Mutating a nanobody against a Bacillaceae histidine kinase

The target is a histidine kinase from Bacillaceae, possibly a single domain of it: MANIDQIREWKQTVYPVLASKVEEFHLIGYDTATIEEVWECLIAKLERKKEVYKLHQLVAAIFNLSVNEYMNWLTISAYTGPNSLESNILLGSEEEK

The starting nanobody, numbered sequentially along the chain as the target is: QVQLVESGGGLVQAGGSLRLSCAASGFTIDTYIAYWYRQAPGKEREWVAAIILLLDIPEYADSVKGRFTISRDNAKNTVYLQMNSLKPEDTAVYYCYVGRKGSYWGQGTQVTVSA

Predicted starting complex, target first:
Amino acid sequence: MANIDQIREWKQTVYPVLASKVEEFHLIGYDTATIEEVWECLIAKLERKKEVYKLHQLVAAIFNLSVNEYMNWLTISAYTGPNSLESNILLGSEEEK
Amino acid sequence: QVQLVESGGGLVQAGGSLRLSCAASGFTIDTYIAYWYRQAPGKEREWVAAIILLLDIPEYADSVKGRFTISRDNAKNTVYLQMNSLKPEDTAVYYCYVGRKGSYWGQGTQVTVSA
């Protein structure tokens, strides 16, 4: 079984597949989807399942990622992550001025 | 509609070679993963090889590495499996499979390797 570090090393190799998936999402109306968000959604899914041994299995996982899974992941990430609000607070670390 | 037509199977002596073909129609294969599987009598179907067509990257089961080569010809919309140094344990029905949306299997082609 490939570990998550190996899977992350494959990102550049599968970049054309990620681009194709993002274009698929754009065509069905999700124009704000990005390669980085799709990739991180996929990584989170794969960490839970631990099913990838070969590169073709990673590619199949990219092809099979549904827009519903992606949108659900985006919603959870926006709600639970230390992302945009904490990033804005960290950018406001200019409070040191 | 999608069709996959396998050909090239037959009877061959151990150490010999065969080349299998899988011709696809009804879709362009260059954005999919193409696979070869095989099934010996009384055994489960096992994965043999895959080619990630968008990337042109092949992968193989350990039992066939160095002996089998998967390839493609986009102009003919066809995937190939070159099988060299064949062994009796390679005897099976070989199936082509293309999977992204919908499961499409070919009819299978018999490969028999005699001692």

Every structure here is a prediction, and every verdict on binding is computed from the modelled interface rather than measured.

What does S103G do to the starting nanobody? It brings a predicted gain and becomes the working design. Position 103, in CDR3, has no lasting contact with the target as either serine or glycine. Nearby, the binder's Arg100 gains a hydrogen bond to the target's Ser20, while its Lys101 comes close to the like-charged Lys21 of the target. Glycine allows more backbone conformations, so the benefit may come indirectly from a resettled loop.

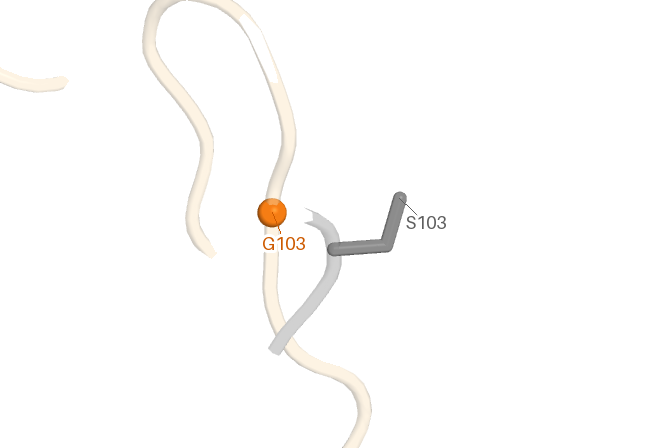
Close-up of S103G, with no target residue near enough to draw; in the close-ups, old side chains are gray, new ones orange and target residues blue. Only one of the repeated predictions is pictured each time, with dashes for its possible hydrogen bonds; some don't hold up in repeat predictions, and the text doesn't count them.

How does the working design fare with I33M and L55Y? It comes out far behind in the prediction, and the pair is dropped. The binder's Ile33, in CDR1, had rested against the target's His56, Val59, Ala60 and Phe63, and its Leu55, in CDR2, against Val14, Pro16 and Val17. The mutant cannot be placed reliably on the target. Flexible methionine and bulky tyrosine may fit these largely nonpolar patches poorly, but either mutation could be responsible.

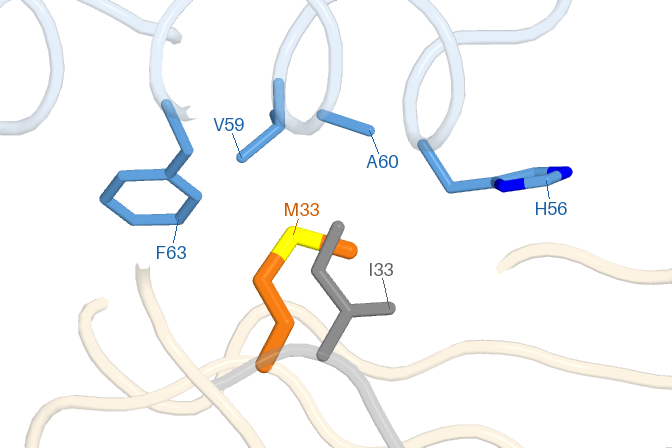
Close-up of I33M with the target's His56, Val59, Ala60 and Phe63.

What happens with K101T and G102D in CDR3? Predicted affinity rises, and both join the working design. The binder's Lys101 had formed a salt bridge with the target's Glu24 but also sat near its Lys21. Thr101 gives up both the attraction and the repulsion, and hydrogen-bonds to the backbone of the target's Phe63. Asp102, like the glycine before it, has no steady contact, and the bond from the binder's Arg100 to Ser20 disappears. A short, neutral side chain may suit this mix of charges better than lysine, although the two mutations were not tested apart.

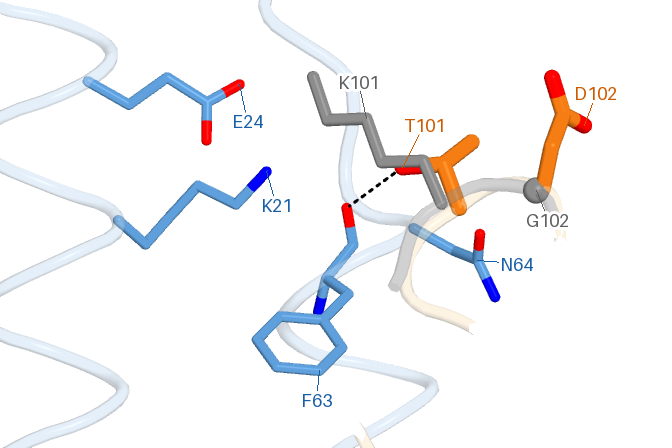
Close-up of K101T and G102D with the target's Lys21, Glu24, Phe63 and Asn64.

Where do L54I and E59H, both in CDR2, leave the design? Far behind in the prediction, so neither is kept. The binder's Leu54 had touched the target's Val17. Its Glu59 had done much more, lying against the target's Lys54 and Leu55 and hydrogen-bonding to the backbone of Leu55 and His56 and to the His56 side chain. No dependable binding arrangement emerges for the mutant. Histidine cannot reproduce a carboxylate's set of hydrogen bonds, which makes E59H the likelier cause, though L54I may contribute.

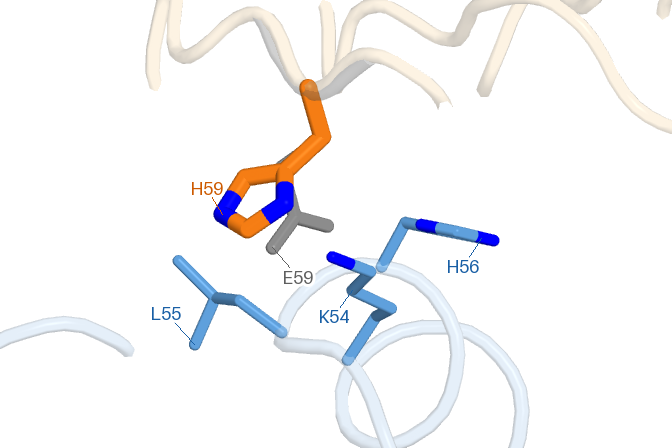
Close-up of E59H, laid onto the earlier design's pose, with the target's Lys54, Leu55 and His56.

What comes of Y35L together with R100L? The result is a large predicted loss, and the working design stands. The binder's Tyr35, in CDR1, had leaned on the target's His56, which the shorter Leu35 only grazes. In CDR3, Leu100 meets the target's Phe63 just as Arg100 did. The visible difference points to the missing aromatic ring beside His56, but the loss of arginine's charge and reach could matter too.

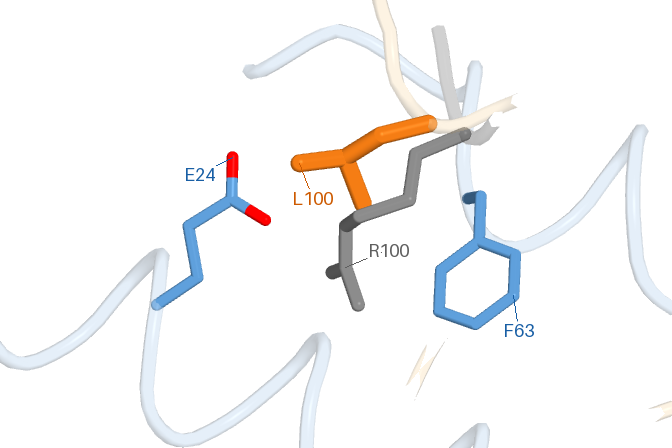
Close-up of R100L with the target's Glu24 and Phe63.

How do methionines do at two charged positions, as E59M and R100M? Predicted affinity falls steeply, and both are discarded. The model finds no convincing placement, so there are no new contacts to compare. Methionine could in principle offer the nonpolar contact that the binder's Arg100 made with the target's Phe63. It is a poor substitute for the oxygens of Glu59, which bonded to the target's Leu55 and His56.

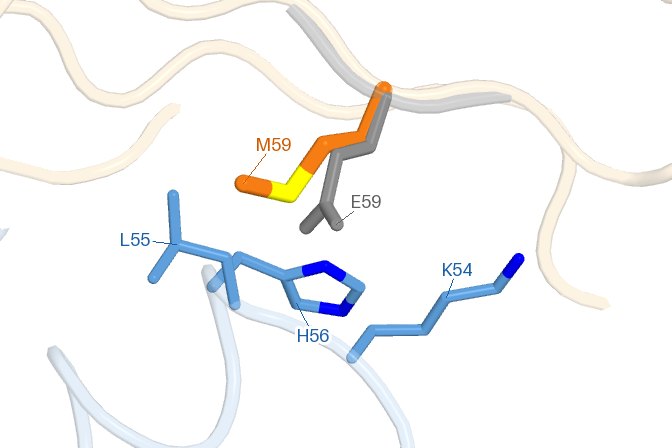
Close-up of E59M, laid onto the earlier design's pose, with the target's Lys54, Leu55 and His56.

What does E59L do by itself? Predicted affinity is much lower, and the glutamate stays. This single mutation is enough to leave the binding arrangement uncertain. Leucine is similar in bulk but cannot accept hydrogen bonds. The target's Leu55 and His56 lie near the start of a helix, where backbone NH groups typically lack partners, and a carboxylate is well suited to cap them. Covering them with a hydrocarbon is probably costly.

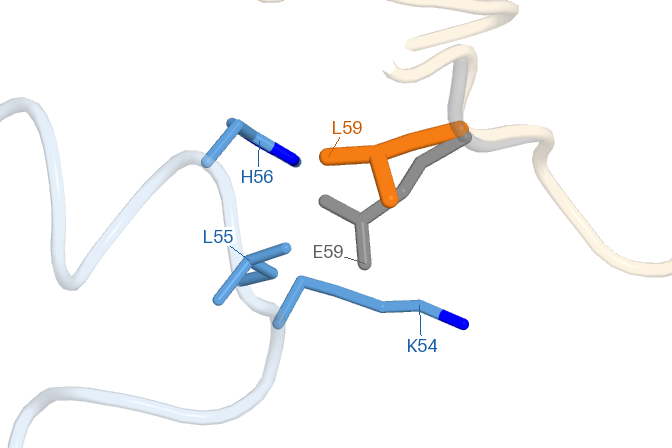
Close-up of E59L, laid onto the earlier design's pose, with the target's Lys54, Leu55 and His56.

What is the effect of I33A with L55T? The design comes out far behind in the prediction and is set aside. Again no trustworthy complex is modelled. Alanine has little with which to cover the target's His56, Val59, Ala60 and Phe63, and threonine brings a shorter, more polar side chain to Val14, Pro16 and Val17. Both plausibly give up buried nonpolar surface, though their shares of the loss are unknown.

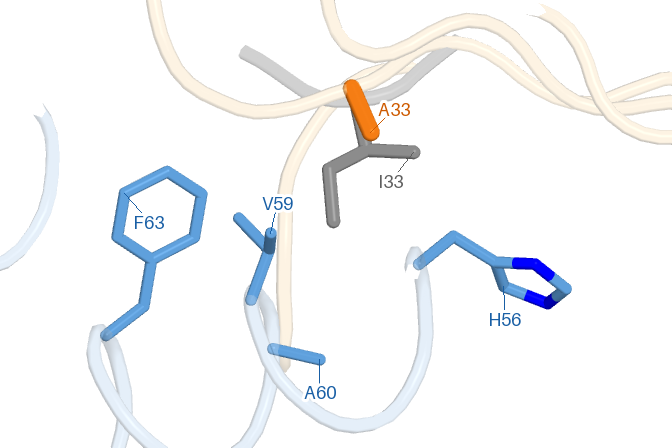
Close-up of I33A, laid onto the earlier design's pose, with the target's His56, Val59, Ala60 and Phe63.

And E59Y alone? It gives a large predicted loss and is not carried forward. The contacts of the binder's Glu59 with the target's Lys54, Leu55 and His56 give way to a complex too uncertain to read. Tyrosine can hydrogen-bond, but through one uncharged hydroxyl at the end of a large ring. Taken with E59L, this suggests that the site depends on the compact, negatively charged carboxylate.

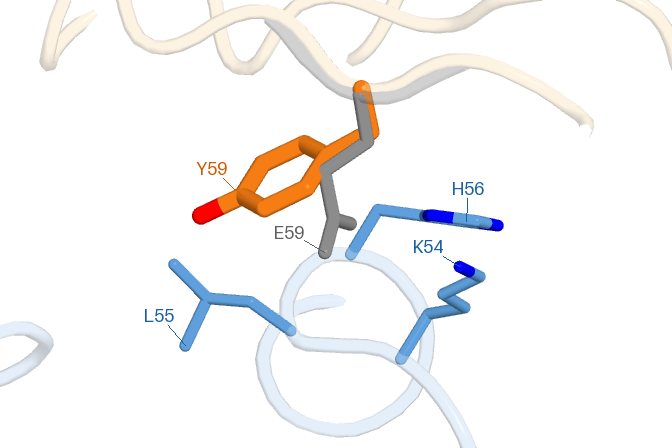
Close-up of E59Y, laid onto the earlier design's pose, with the target's Lys54, Leu55 and His56.

What follows when I33V and I52V each remove one carbon? Predicted affinity falls, so both isoleucines remain. The binder's Val33 keeps the target's Val59 and Phe63 but loses His56 and Ala60. In CDR2, Val52 keeps His56 and Val59 but no longer reaches the target's Leu55. The binder's Glu59 settles against His56, evidently without making up the difference. The smaller side chains seem to leave this helix less snugly covered.

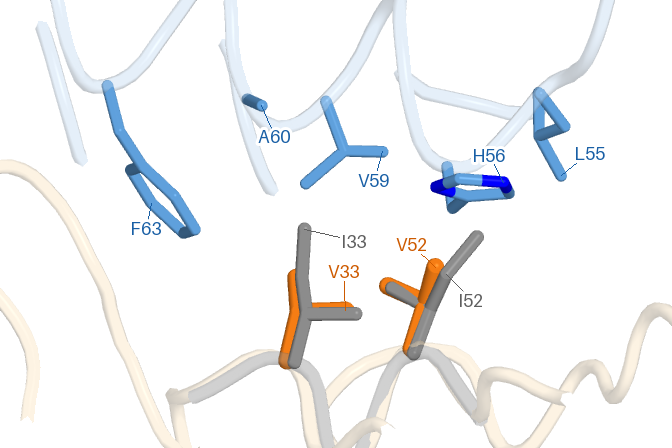
Close-up of I33V and I52V with the target's Leu55, His56, Val59, Ala60 and Phe63.

How does the aromatic pair L55F and R100Y turn out? Predicted affinity is far lower, and the pair is dropped. The binder's Phe55 meets the same Val14, Pro16 and Val17 as leucine did, Tyr100 touches the target's Ala60 as well as Phe63, and Thr101 gains hydrogen bonds to the target's Asn64. However, the binder's Ile33 loses Phe63 and its Leu54 loses Val17. The rings may push their neighbors out of place, although the contacts alone do not explain so large a drop.

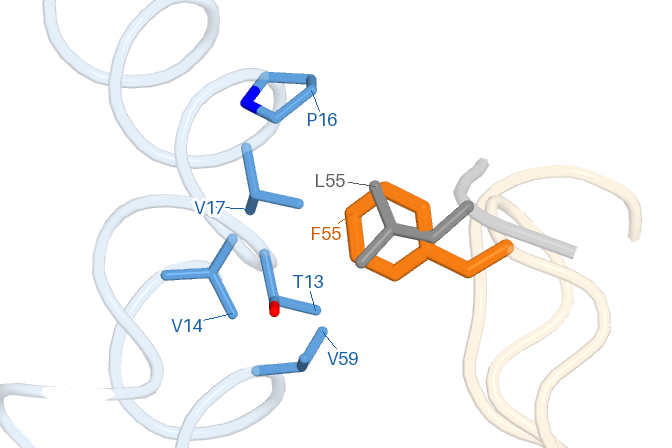
Close-up of L55F with the target's Thr13, Val14, Pro16, Val17 and Val59.

What do L54M and G99E bring? This design comes out ahead in the prediction and becomes the working design. Where the binder's Leu54 touched only the target's Val17, the longer Met54 lies across Pro16, Val17 and Ser20. In CDR3, Gly99 had just brushed the target's Phe63, and Glu99 lightly brushes Ala60 and Asn64 as well. The binder's Arg100 also recovers its hydrogen bond to Ser20. Methionine's wider coverage is a plausible reason, but the gain belongs to the pair.

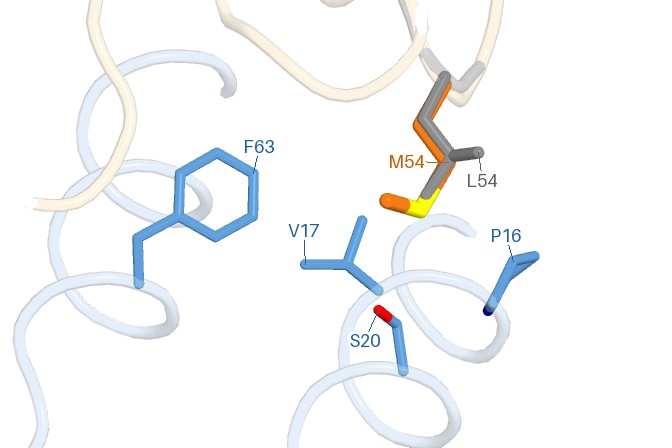
Close-up of L54M with the target's Pro16, Val17, Ser20 and Phe63.

Where does A50Y with T101S land? Behind the working design in the prediction, so neither is retained. In CDR2, Tyr50 touches the target's His56 as alanine did, and the binder's Tyr35 gains a hydrogen bond to that histidine. Ser101 bonds to the backbone of the target's Phe63, whereas Thr101 had only light contact with Phe63 and Asn64 in the working design. But the binder's framework residue Trp47 loses the target's Lys54 and His56, and Glu59 no longer rests against Lys54. The large ring at position 50 may crowd these neighbors, costing more than the new bonds return.

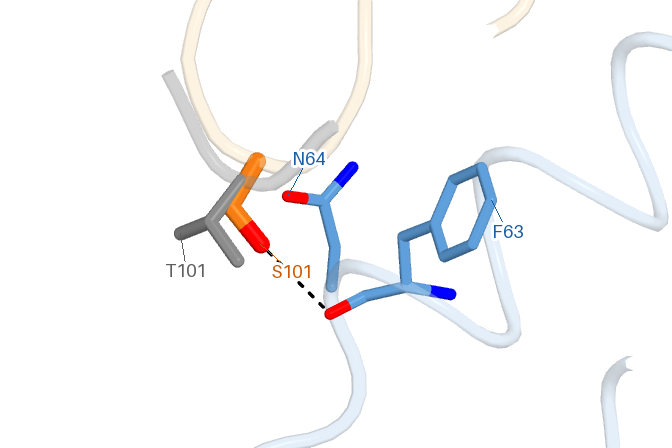
Close-up of T101S with the target's Phe63 and Asn64.

What if lysines go in through I33K and E59K? Predicted affinity falls sharply, and the working design is unchanged. The model cannot settle on a binding arrangement. Lys33 would put a charge against the target's nonpolar Val59, Ala60 and Phe63. Lys59 would replace a hydrogen-bond acceptor with a positive donor beside the target's Lys54. Either could plausibly disrupt the interface.

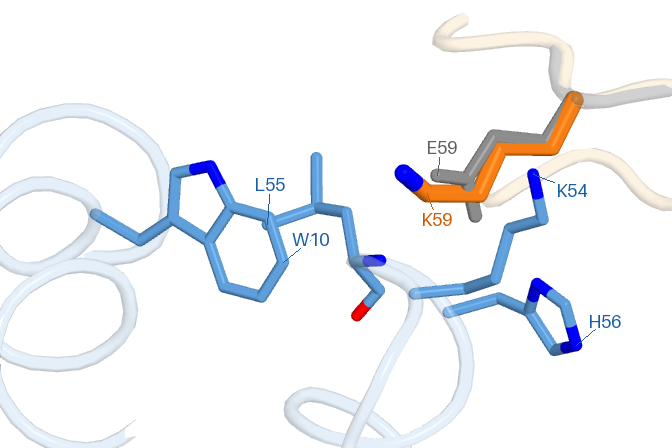
Close-up of E59K, laid onto the earlier design's pose, with the target's Trp10, Lys54, Leu55 and His56.

How do T31V and I33T work out in CDR1? They amount to a predicted loss and are left out. The binder's Val31 makes firmer contact with the target's Phe63 than Thr31 did. Thr33, though, only skims His56 and Val59 and loses the Ala60 and Phe63 contacts that isoleucine made. Added nonpolar contact at the edge apparently cannot repay what is lost at the center.

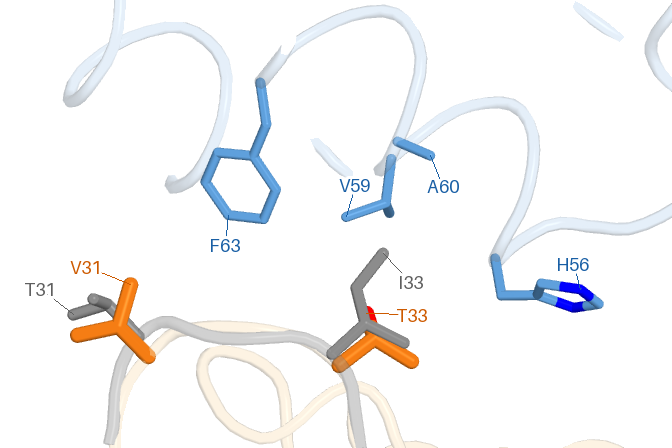
Close-up of I33T and T31V with the target's His56, Val59, Ala60 and Phe63.

What does Y32K, also in CDR1, change? Predicted affinity is lower, so the tyrosine stays. The binder's Tyr32 had no steady contact with the target, and Lys32 only grazes its Phe63. Yet the binder's Arg100 loses both its hydrogen bond to Ser20 and its contact with Phe63. The tyrosine may help hold that arginine in position, or the new positive charge may repel it.

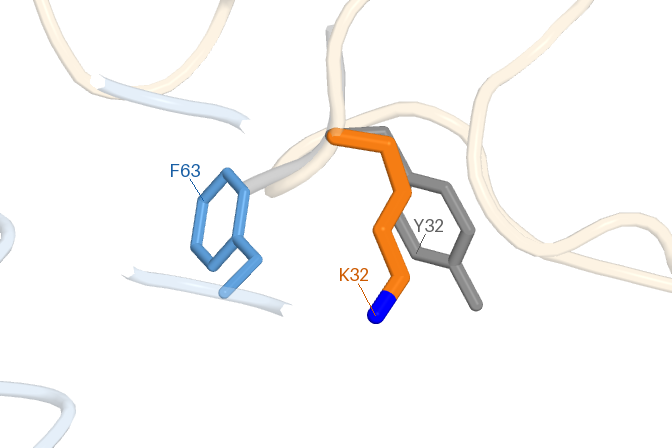
Close-up of Y32K with the target's Phe63.

Which design is best overall? It is the one carrying L54M, G99E, K101T, G102D and S103G, which comes out far ahead of the starting nanobody in the prediction and has a confidently modelled interface. Its sequence is: QVQLVESGGGLVQAGGSLRLSCAASGFTIDTYIAYWYRQAPGKEREWVAAIILMLDIPEYADSVKGRFTISRDNAKNTVYLQMNSLKPEDTAVYYCYVERTDGYWGQGTQVTVSA

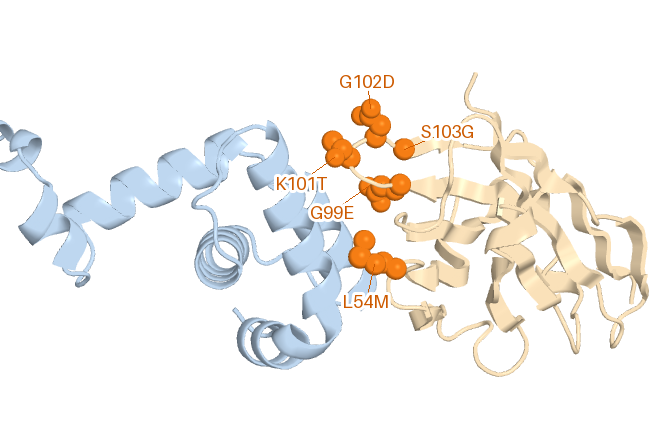
The whole final complex, with the target pale blue, the binder pale orange and the side chains that differ from the start as orange spheres.

What does this target want from a binder? The predictions favor glutamate at binder position 59, bonded to the target's Leu55 and His56. Every design that replaced it fell far behind, including those with leucine or tyrosine as the only change. They also favor close nonpolar cover of that helix, from Leu55 to Phe63, by the binder's Ile33, Ile52 and Ile57, with aromatic Tyr35 and Trp47 and a small Ala50 around the target's His56. On the target's Val14 to Ser20 stretch, they favor the binder's Leu55 and the longer Met54, with Arg100 bridging Ser20 and Phe63.

Predicted gains come from changes in CDR3 and at position 54, including glycine at 103 and, as part of a pair, neutral threonine at 101. The predictions argue against smaller, polar or charged residues at 33, large rings at 50 or 55, and replacing Arg100, although all of these were seen only in paired mutations. They also favor keeping Tyr32, which appears to support the interface without being part of it.